# A nanobody against a Sphingobacteriales cysteine methyltransferase

A lysine in the N-terminal loop marks this site on a cysteine methyltransferase from Sphingobacteriales. The starting nanobody engages both its charge and its backbone, and also rests on the helices nearby. All structures and outcomes here are computed by a predictive model, with no binding measured.

Target: MPKESPNLAKDFYTIVYEIVEQIPFGRVTTYGAIANAIGSKKSSRLVGIAMNHSHEIAPNLPAHRVVNRSGILTGQHHFLGEKSMIKLLTDEGLTIENNHVQQFEHIFWDPLNEL

Starting binder: QVQLQESGGGLVMTGGSLRLSCAVSGRKVLLLAAAWFRQAPGKEREFVSGMKVIKETTYSADSVKDRFTISRDKTKNTVYLQMNSLKPEDTAVYYCAAEVPYNSLPVSSEDGYDYWGQGTQVTVSS

Co-folded model of the target and the binder:
Amino acid sequence: MPKESPNLAKDFYTIVYEIVEQIPFGRVTTYGAIANAIGSKKSSRLVGIAMNHSHEIAPNLPAHRVVNRSGILTGQHHFLGEKSMIKLLTDEGLTIENNHVQQFEHIFWDPLNEL
Amino acid sequence: QVQLQESGGGLVMTGGSLRLSCAVSGRKVLLLAAAWFRQAPGKEREFVSGMKVIKETTYSADSVKDRFTISRDKTKNTVYLQMNSLKPEDTAVYYCAAEVPYNSLPVSSEDGYDYWGQGTQVTVSS
Repeated sequence: MPKESPNLAKDFYTIVYEIVEQIPFGRVTTYGAIANAIGSKKSSRLVGIAMNHSHEIAPNLPAHRVVNRSGILTGQHHFLGEKSMIKLLTDEGLTIENNHVQQFEHIFWDPLNEL
Repeated sequence: QVQLQESGGGLVMTGGSLRLSCAVSGRKVLLLAAAWFRQAPGKEREFVSGMKVIKETTYSADSVKDRFTISRDKTKNTVYLQMNSLKPEDTAVYYCAAEVPYNSLPVSSEDGYDYWGQGTQVTVSS
């Protein structure tokens, strides 16, 4: 790939995806935590839109590791591949009940604290 | 309120080395980019070296790219500029700059940095 130039504008979607790439196996974060960590005036809603587009733009992104602030899998309907969002998370050792990630506080990864 | 404090400047002989430090405090969001700029007397401030912090992608101006290295210690919240093989033309005030919060401006653009240190003088004697 061509080397990125310091003169290129920085794309918001790219920053969101770079953060999501850093989420460890078996951990999750939230749309709001990503938005707060970036500190732009953009809302967690815009992070959600970026995540919805990731299924087309960056299909290898661990998008399943992003949930809402209550640990609910609100993005699961965008997972149209072979594995559901639930399956992807349970393959990593997480427990999902009623679309809620169990023990959320123990597995929560806050990019502001980690990056 | 984000604060940047530079240190490590001083007088050094041609061919010598210095390491500049920039302590970053008071942020409540990610440090997304950091950079060093410099300004020699009578010249415009110019980009020296910069970093996109999340993936640690680094950049340097052509005039310094084989001699200067930007780096970061996340645990100390400090950005460094390692300056080797110093030349008299490197004499300048060096400024640390930080992007907090996000903007779309390039790493090399002064306008993309919300916070600046007061500068540290580097003088390279022959």

Numbering is sequential along each chain, and residues are the binder's unless marked as the target's.

## CDR3 and the center of the site

What if Thr57 goes to Arg, Tyr102 to Phe and Ser109 to Asp? Only Tyr102 has steady contacts, including hydrogen bonds to the backbone of target Lys10 and Phe12.

Prediction: Affinity is expected to fall sharply. The binder shifts, and Phe102 meets target Leu8, Phe12 and Ile38 without those bonds. No single substitution can be blamed.

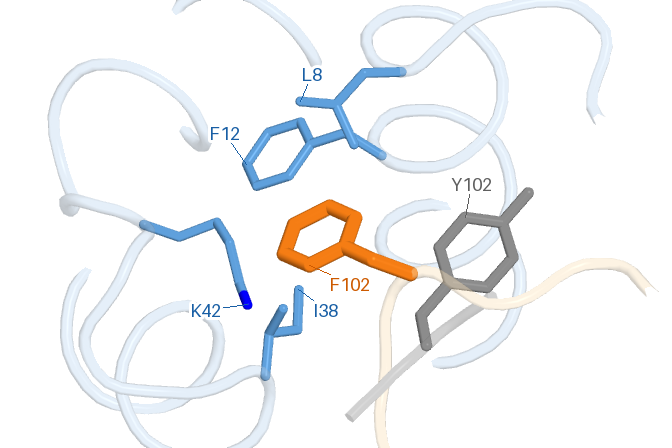
Tyr102 (gray, old binder overlaid on the new pose) to Phe (orange), with target Leu8, Phe12 and Ile38 (blue). Here and below, any dashes link polar atoms that lie close in one sampled model; some don't hold up in repeat predictions, and the text doesn't count them.

What if Thr57 to Arg and Ser109 to Asp come with Pro101 to Val instead? Pro101 only grazes target Ile38.

Prediction: This variant is expected to enhance affinity and becomes the best design so far. Val101 lies against target Gly39 and Leu32 reaches target Ile38, though Leu30 loses a backbone bond. Arg57 and Asp109 make no steady contact, so the new packing may explain the gain.

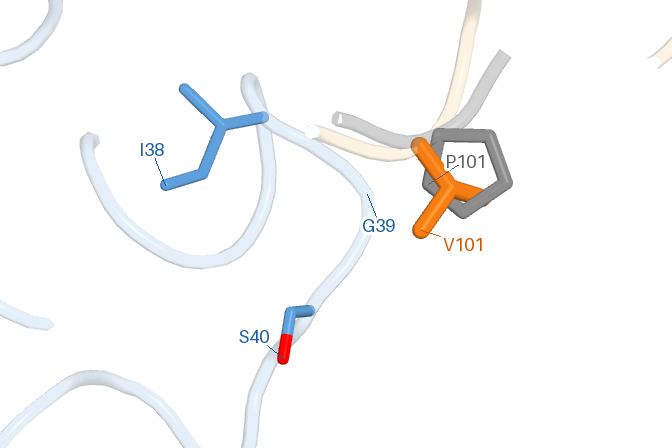
Pro101 to Val, with target Ile38, Gly39 and Ser40.

How do Ser104 to Trp and Pro106 to His fare? Ser104 bonds backbone to backbone with target Lys10, while Pro106 rests on target Asn7, Leu8 and Ala9.

Prediction: The pair is predicted to be very harmful. In a shifted pose, Trp104 touches target Pro6, Leu8 and Asp11, and His106 has no lasting partner. Larger residues may not fit this closely paired stretch.

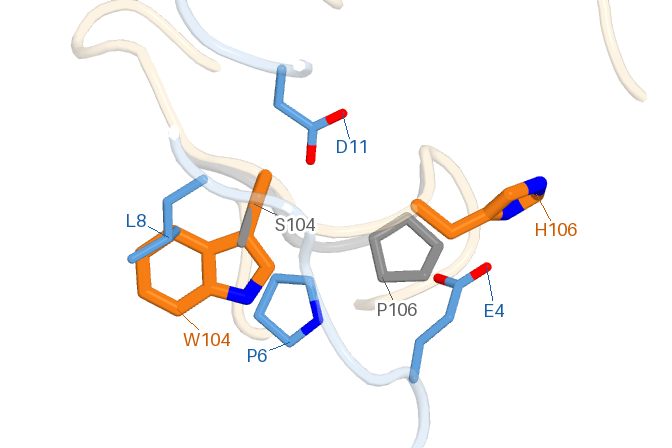
Ser104 to Trp and Pro106 to His, overlaid on the new pose, with target Pro6, Leu8 and Asp11.

## CDR1 and the helices

What follows from Leu30 to Phe and Leu32 to Tyr? Leu30 touches target Ala37 and Leu115, and Leu32 touches target Ile38.

Prediction: Greatly reduced affinity is expected. The binder cannot be placed reliably, so crowding by the rings is only a guess.

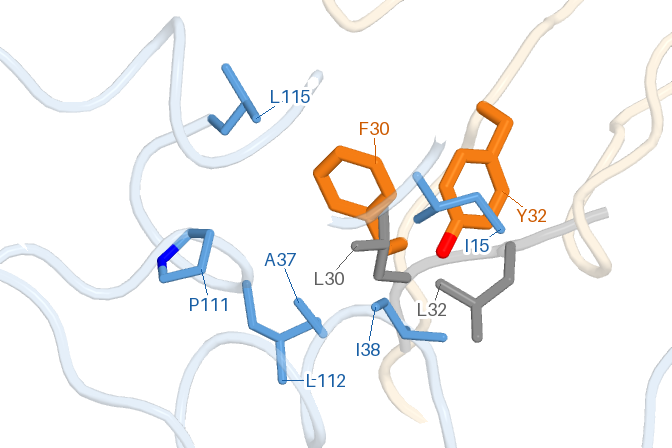
Leu30 to Phe and Leu32 to Tyr, with target Ala37, Ile38 and Leu115.

What about Leu30 to Ile, on that same patch, with Lys55 to Arg? Lys55 leans on target Glu18 and forms a salt bridge with target Glu21.

Prediction: These are predicted to be harmful. Arg55 keeps the lysine's contacts, while Ile30 trades target Leu115 for target Pro111 and Leu112. Branching nearer the backbone may suit this patch less well.

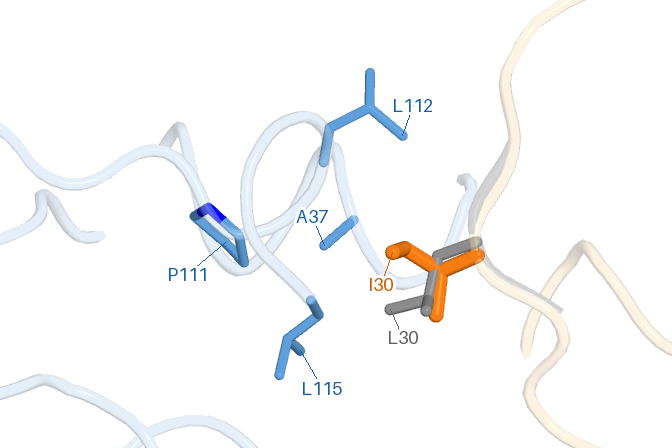
Leu30 to Ile, with target Ala37, Pro111, Leu112 and Leu115.

## Around target Lys10

What comes of Thr58 to Arg, Tyr102 to Arg and Leu105 to Glu? Thr58 has no steady contact, Tyr102 sits against target Asp11, Phe12, Ile15 and Ile38, and Leu105's backbone bonds to target Lys10.

Prediction: A large loss of affinity is expected. The binder moves, Glu105 pairs with target Lys3, and Arg102 retains only target Asp11. A charged chain probably replaces the ring poorly on this hydrophobic surface.

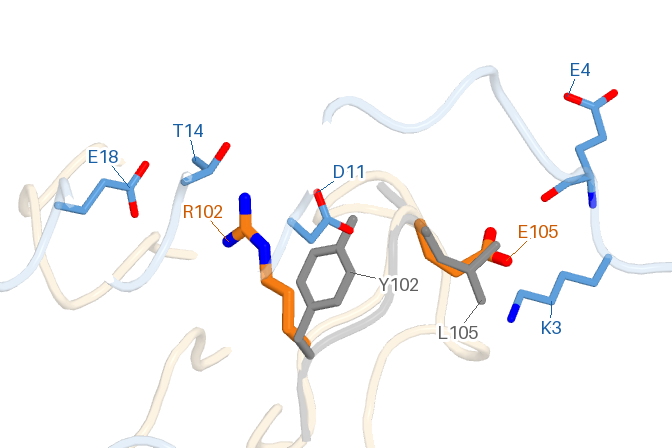
Tyr102 to Arg and Leu105 to Glu, overlaid on the new pose, with target Lys3 and Asp11.

And Lys52 to Asp, Tyr59 to Asn and Glu99 to Ile? Lys52 forms a salt bridge with target Glu4, Glu99 forms one with target Lys10, and Tyr59 lines target Glu4, Ser5 and Pro6.

Prediction: The variant is predicted to be strongly harmful. Asn59 keeps only target Pro6, and Ile99 touches target Leu8. Asp52 pairs with target Lys10 but nears the like-charged target Glu18. That repulsion and the loss of CDR3's bonds to the lysine may outweigh the new bridge.

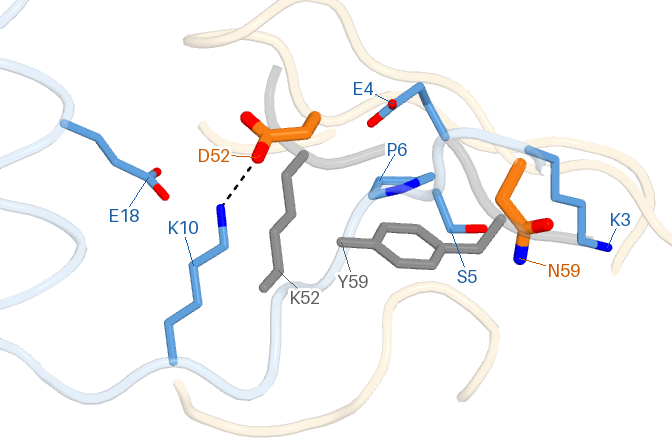
Tyr59 to Asn and Lys52 to Asp, with target Glu4, Pro6, Lys10 and Glu18.

What do Asn103 to Thr and Ser104 to Asn do? Asn103 brushes target Lys10, whose backbone pairs with Ser104's.

Prediction: They are expected to reduce affinity greatly. Thr103 has no steady contact, Asn104 merely skims target Asp11, and Phe47 and Tyr59 leave target Pro6. CDR3 may lose the shape that holds the target's loop.

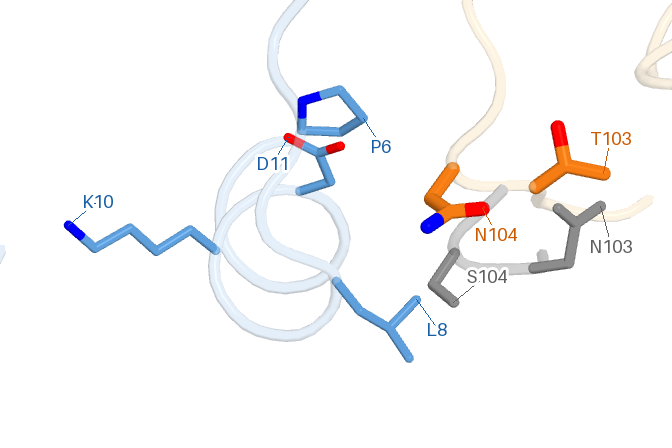
Ser104 to Asn and Asn103 to Thr, with target Pro6, Lys10 and Asp11.

## CDR2, CDR3 and the flanks of the site

How do Leu32 to Ile, Ile54 to Tyr and Leu105 to Ile fare? Leu32 touches target Ile38, Ile54 meets target Glu18 and Ile19, and Leu105 bonds to target Lys10.

Prediction: Affinity is expected to drop steeply. Both new isoleucines keep the old contacts. Tyr54 swaps target Ile19 for target Ile15 and bonds through its backbone to target Gln22. Phe47 and Tyr59 lose target Pro6, perhaps an indirect effect of the bulkier ring.

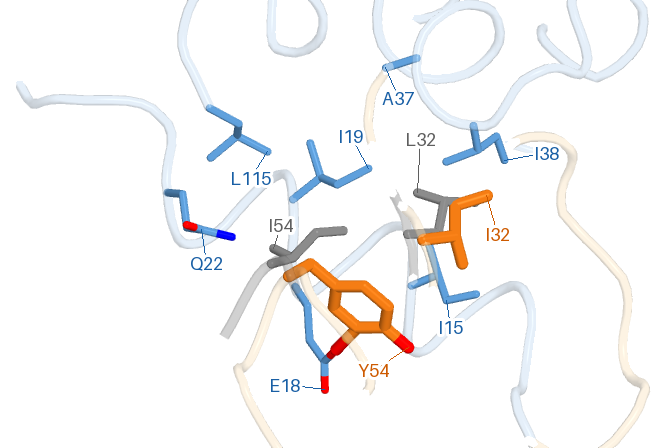
Ile54 to Tyr and Leu32 to Ile, with target Ile15, Glu18, Gln22 and Ile38.

What of Tyr59 to Ile and Ser108 to His? Both rest on target Pro6, with Tyr59 hydrogen bonding to target Glu4 and Ser108 to target Pro6 and Asn7.

Prediction: The pair is predicted to be harmful. Neither replacement holds a contact, suggesting that the hydroxyl-bearing originals help secure the target's loop.

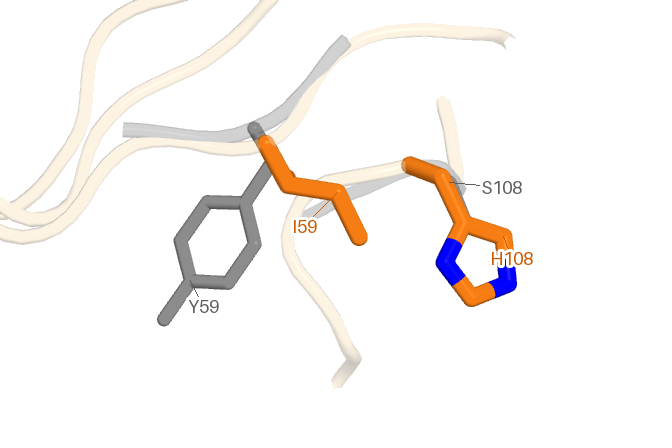
Tyr59 to Ile and Ser108 to His, overlaid on the new pose.

What if Ser104 goes to Gly and Pro106 to Ser? Together the originals follow the target from Asn7 to Lys10.

Prediction: Much weaker binding is expected. The pose changes, Gly104 makes only glancing contacts, and Ser106 bonds to the backbone of target Lys3. Since larger and smaller replacements both fare badly, loop shape probably matters more than size.

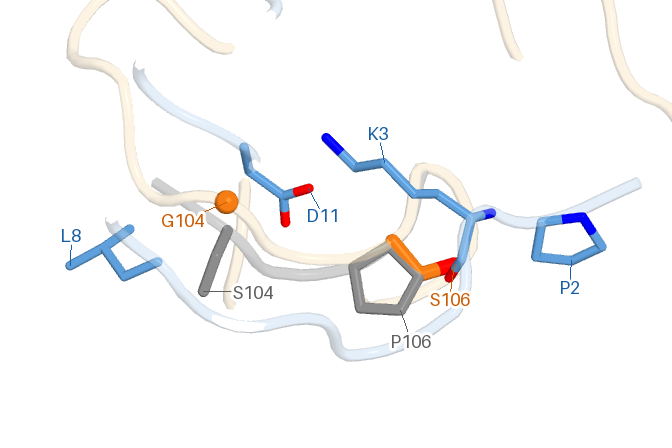
Pro106 to Ser and Ser104 to Gly, overlaid on the new pose, with target Lys3, Leu8 and Asp11.

What about Ile54 to Val, Arg57 to Leu and Ser108 to Thr? Ile54 touches target Glu18 and Ile19, Arg57 has no steady partner, and Ser108 holds target Pro6 and Asn7.

Prediction: The combination is expected to reduce affinity. As the binder shifts, Val54 adds target Leu115, but Leu57 and Thr108 are unengaged. Position 108 may have little room beyond serine.

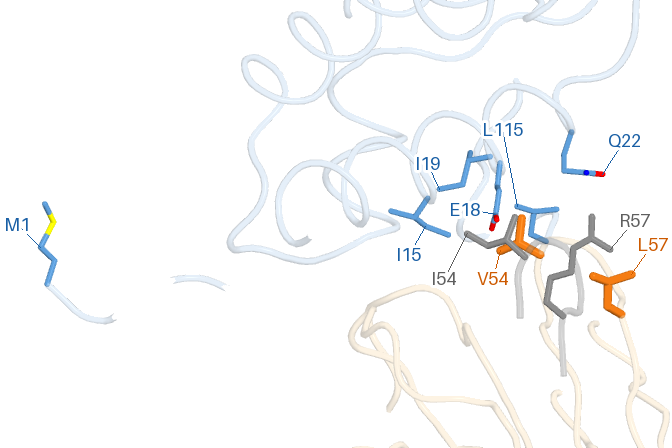
Ile54 to Val and Arg57 to Leu, overlaid on the new pose, with target Glu18, Ile19 and Leu115.

## The first half of CDR3

What results from Glu56 to Pro, Glu99 to Arg and Asn103 to Thr? Glu56 has no steady contact, while Glu99 pairs with target Lys10 and Asn103 grazes it.

Prediction: This set is predicted to be harmful. The binder moves, and none of the new residues holds a contact. Losing the acid opposite the lysine plausibly contributes.

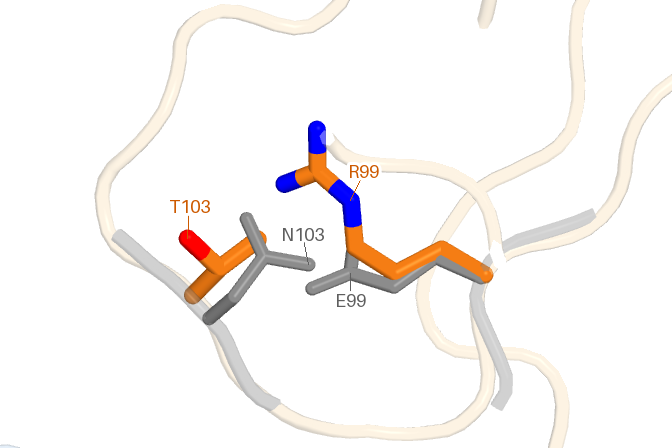
Asn103 to Thr and Glu99 to Arg, overlaid on the new pose.

How does Val53 to Leu fare with Tyr102 to Phe? Val53 lacks steady contacts, while Tyr102 covers target Phe12, Ile15 and Ile38 and hydrogen bonds to the target's backbone.

Prediction: The pair is predicted to be helpful and joins the best design so far. Phe102 loses the hydroxyl's bonds but keeps the packing and the backbone bond to target Ile38, and now leans on target Lys10. Leu53 stays unengaged, though neighboring Ile54 gains target Leu115. Phe102 also appears in the much poorer first variant, so its value seems to depend on the surrounding residues.

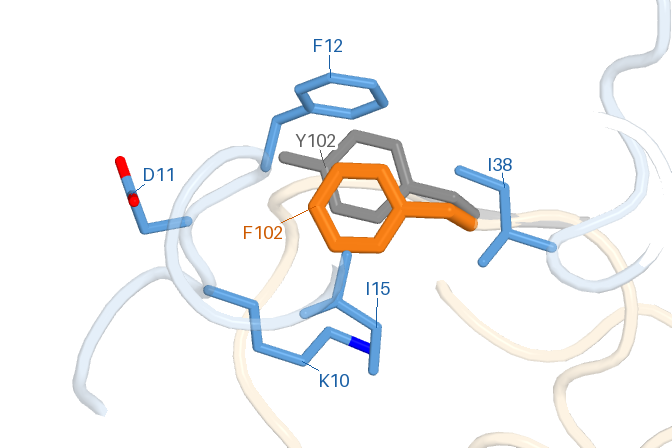
Tyr102 to Phe, with target Lys10, Phe12, Ile15 and Ile38.

What happens with Val29 to Thr, Tyr59 to Lys and Val100 to Leu? Val29 grazes target Leu112, Val100 skims target Ala37 through Gly39, and Tyr59 lines target Glu4 through Pro6.

Prediction: Affinity is expected to fall sharply. In a shifted pose, Thr29 meets target Gly39, Leu100 stays marginal and Lys59 has no steady partner. Losing the ring against the target's loop is a likely cost.

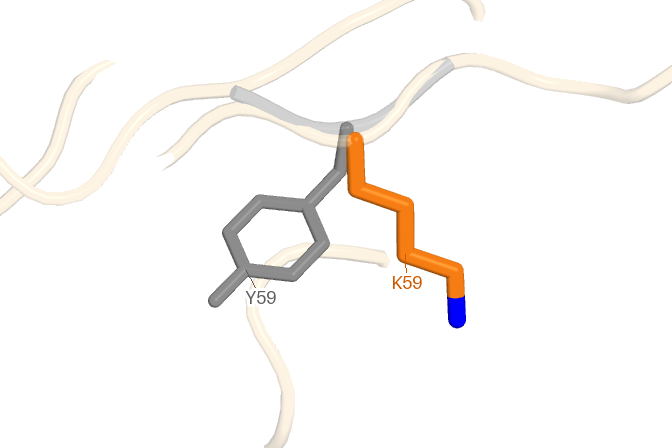
Tyr59 to Lys, overlaid on the new pose.

## The whole interface

The best design overall carries Val53 to Leu, Thr57 to Arg, Pro101 to Val, Tyr102 to Phe and Ser109 to Asp. Its interface is modelled confidently, and its predicted affinity is greatly enhanced over the start.

Final binder: QVQLQESGGGLVMTGGSLRLSCAVSGRKVLLLAAAWFRQAPGKEREFVSGMKLIKERTYSADSVKDRFTISRDKTKNTVYLQMNSLKPEDTAVYYCAAEVVFNSLPVSDEDGYDYWGQGTQVTVSS

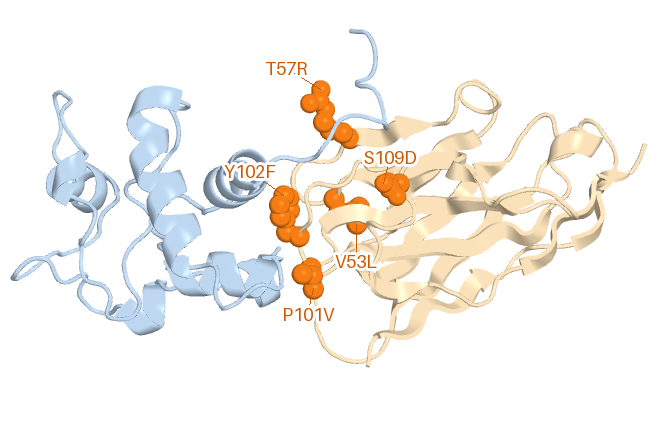
The final complex, with the target pale blue, the binder pale orange and substituted side chains as orange spheres.

On the helices, the predictions favor an aromatic ring at 102 against target Phe12, Ile15 and Ile38, supported by aliphatic Leu30, Leu32, Ile54 and Val101. They favor complementary charges too: Glu99 with target Lys10, Lys55 with target Glu21 and, in the final model, Arg57 with target Glu4. Along the target's N-terminal loop, they prefer Phe47 and Tyr59 on target Pro6, with Ser104, Pro106 and Ser108 in a CDR3 stretch that pairs backbone to backbone.

Because substitutions come in groups, individual verdicts are tentative. Still, the predictions argue against rings at 30, 32 and 54, a positive charge at 102, removing Glu99 or Tyr59, and reshaping CDR3 from 103 to 108.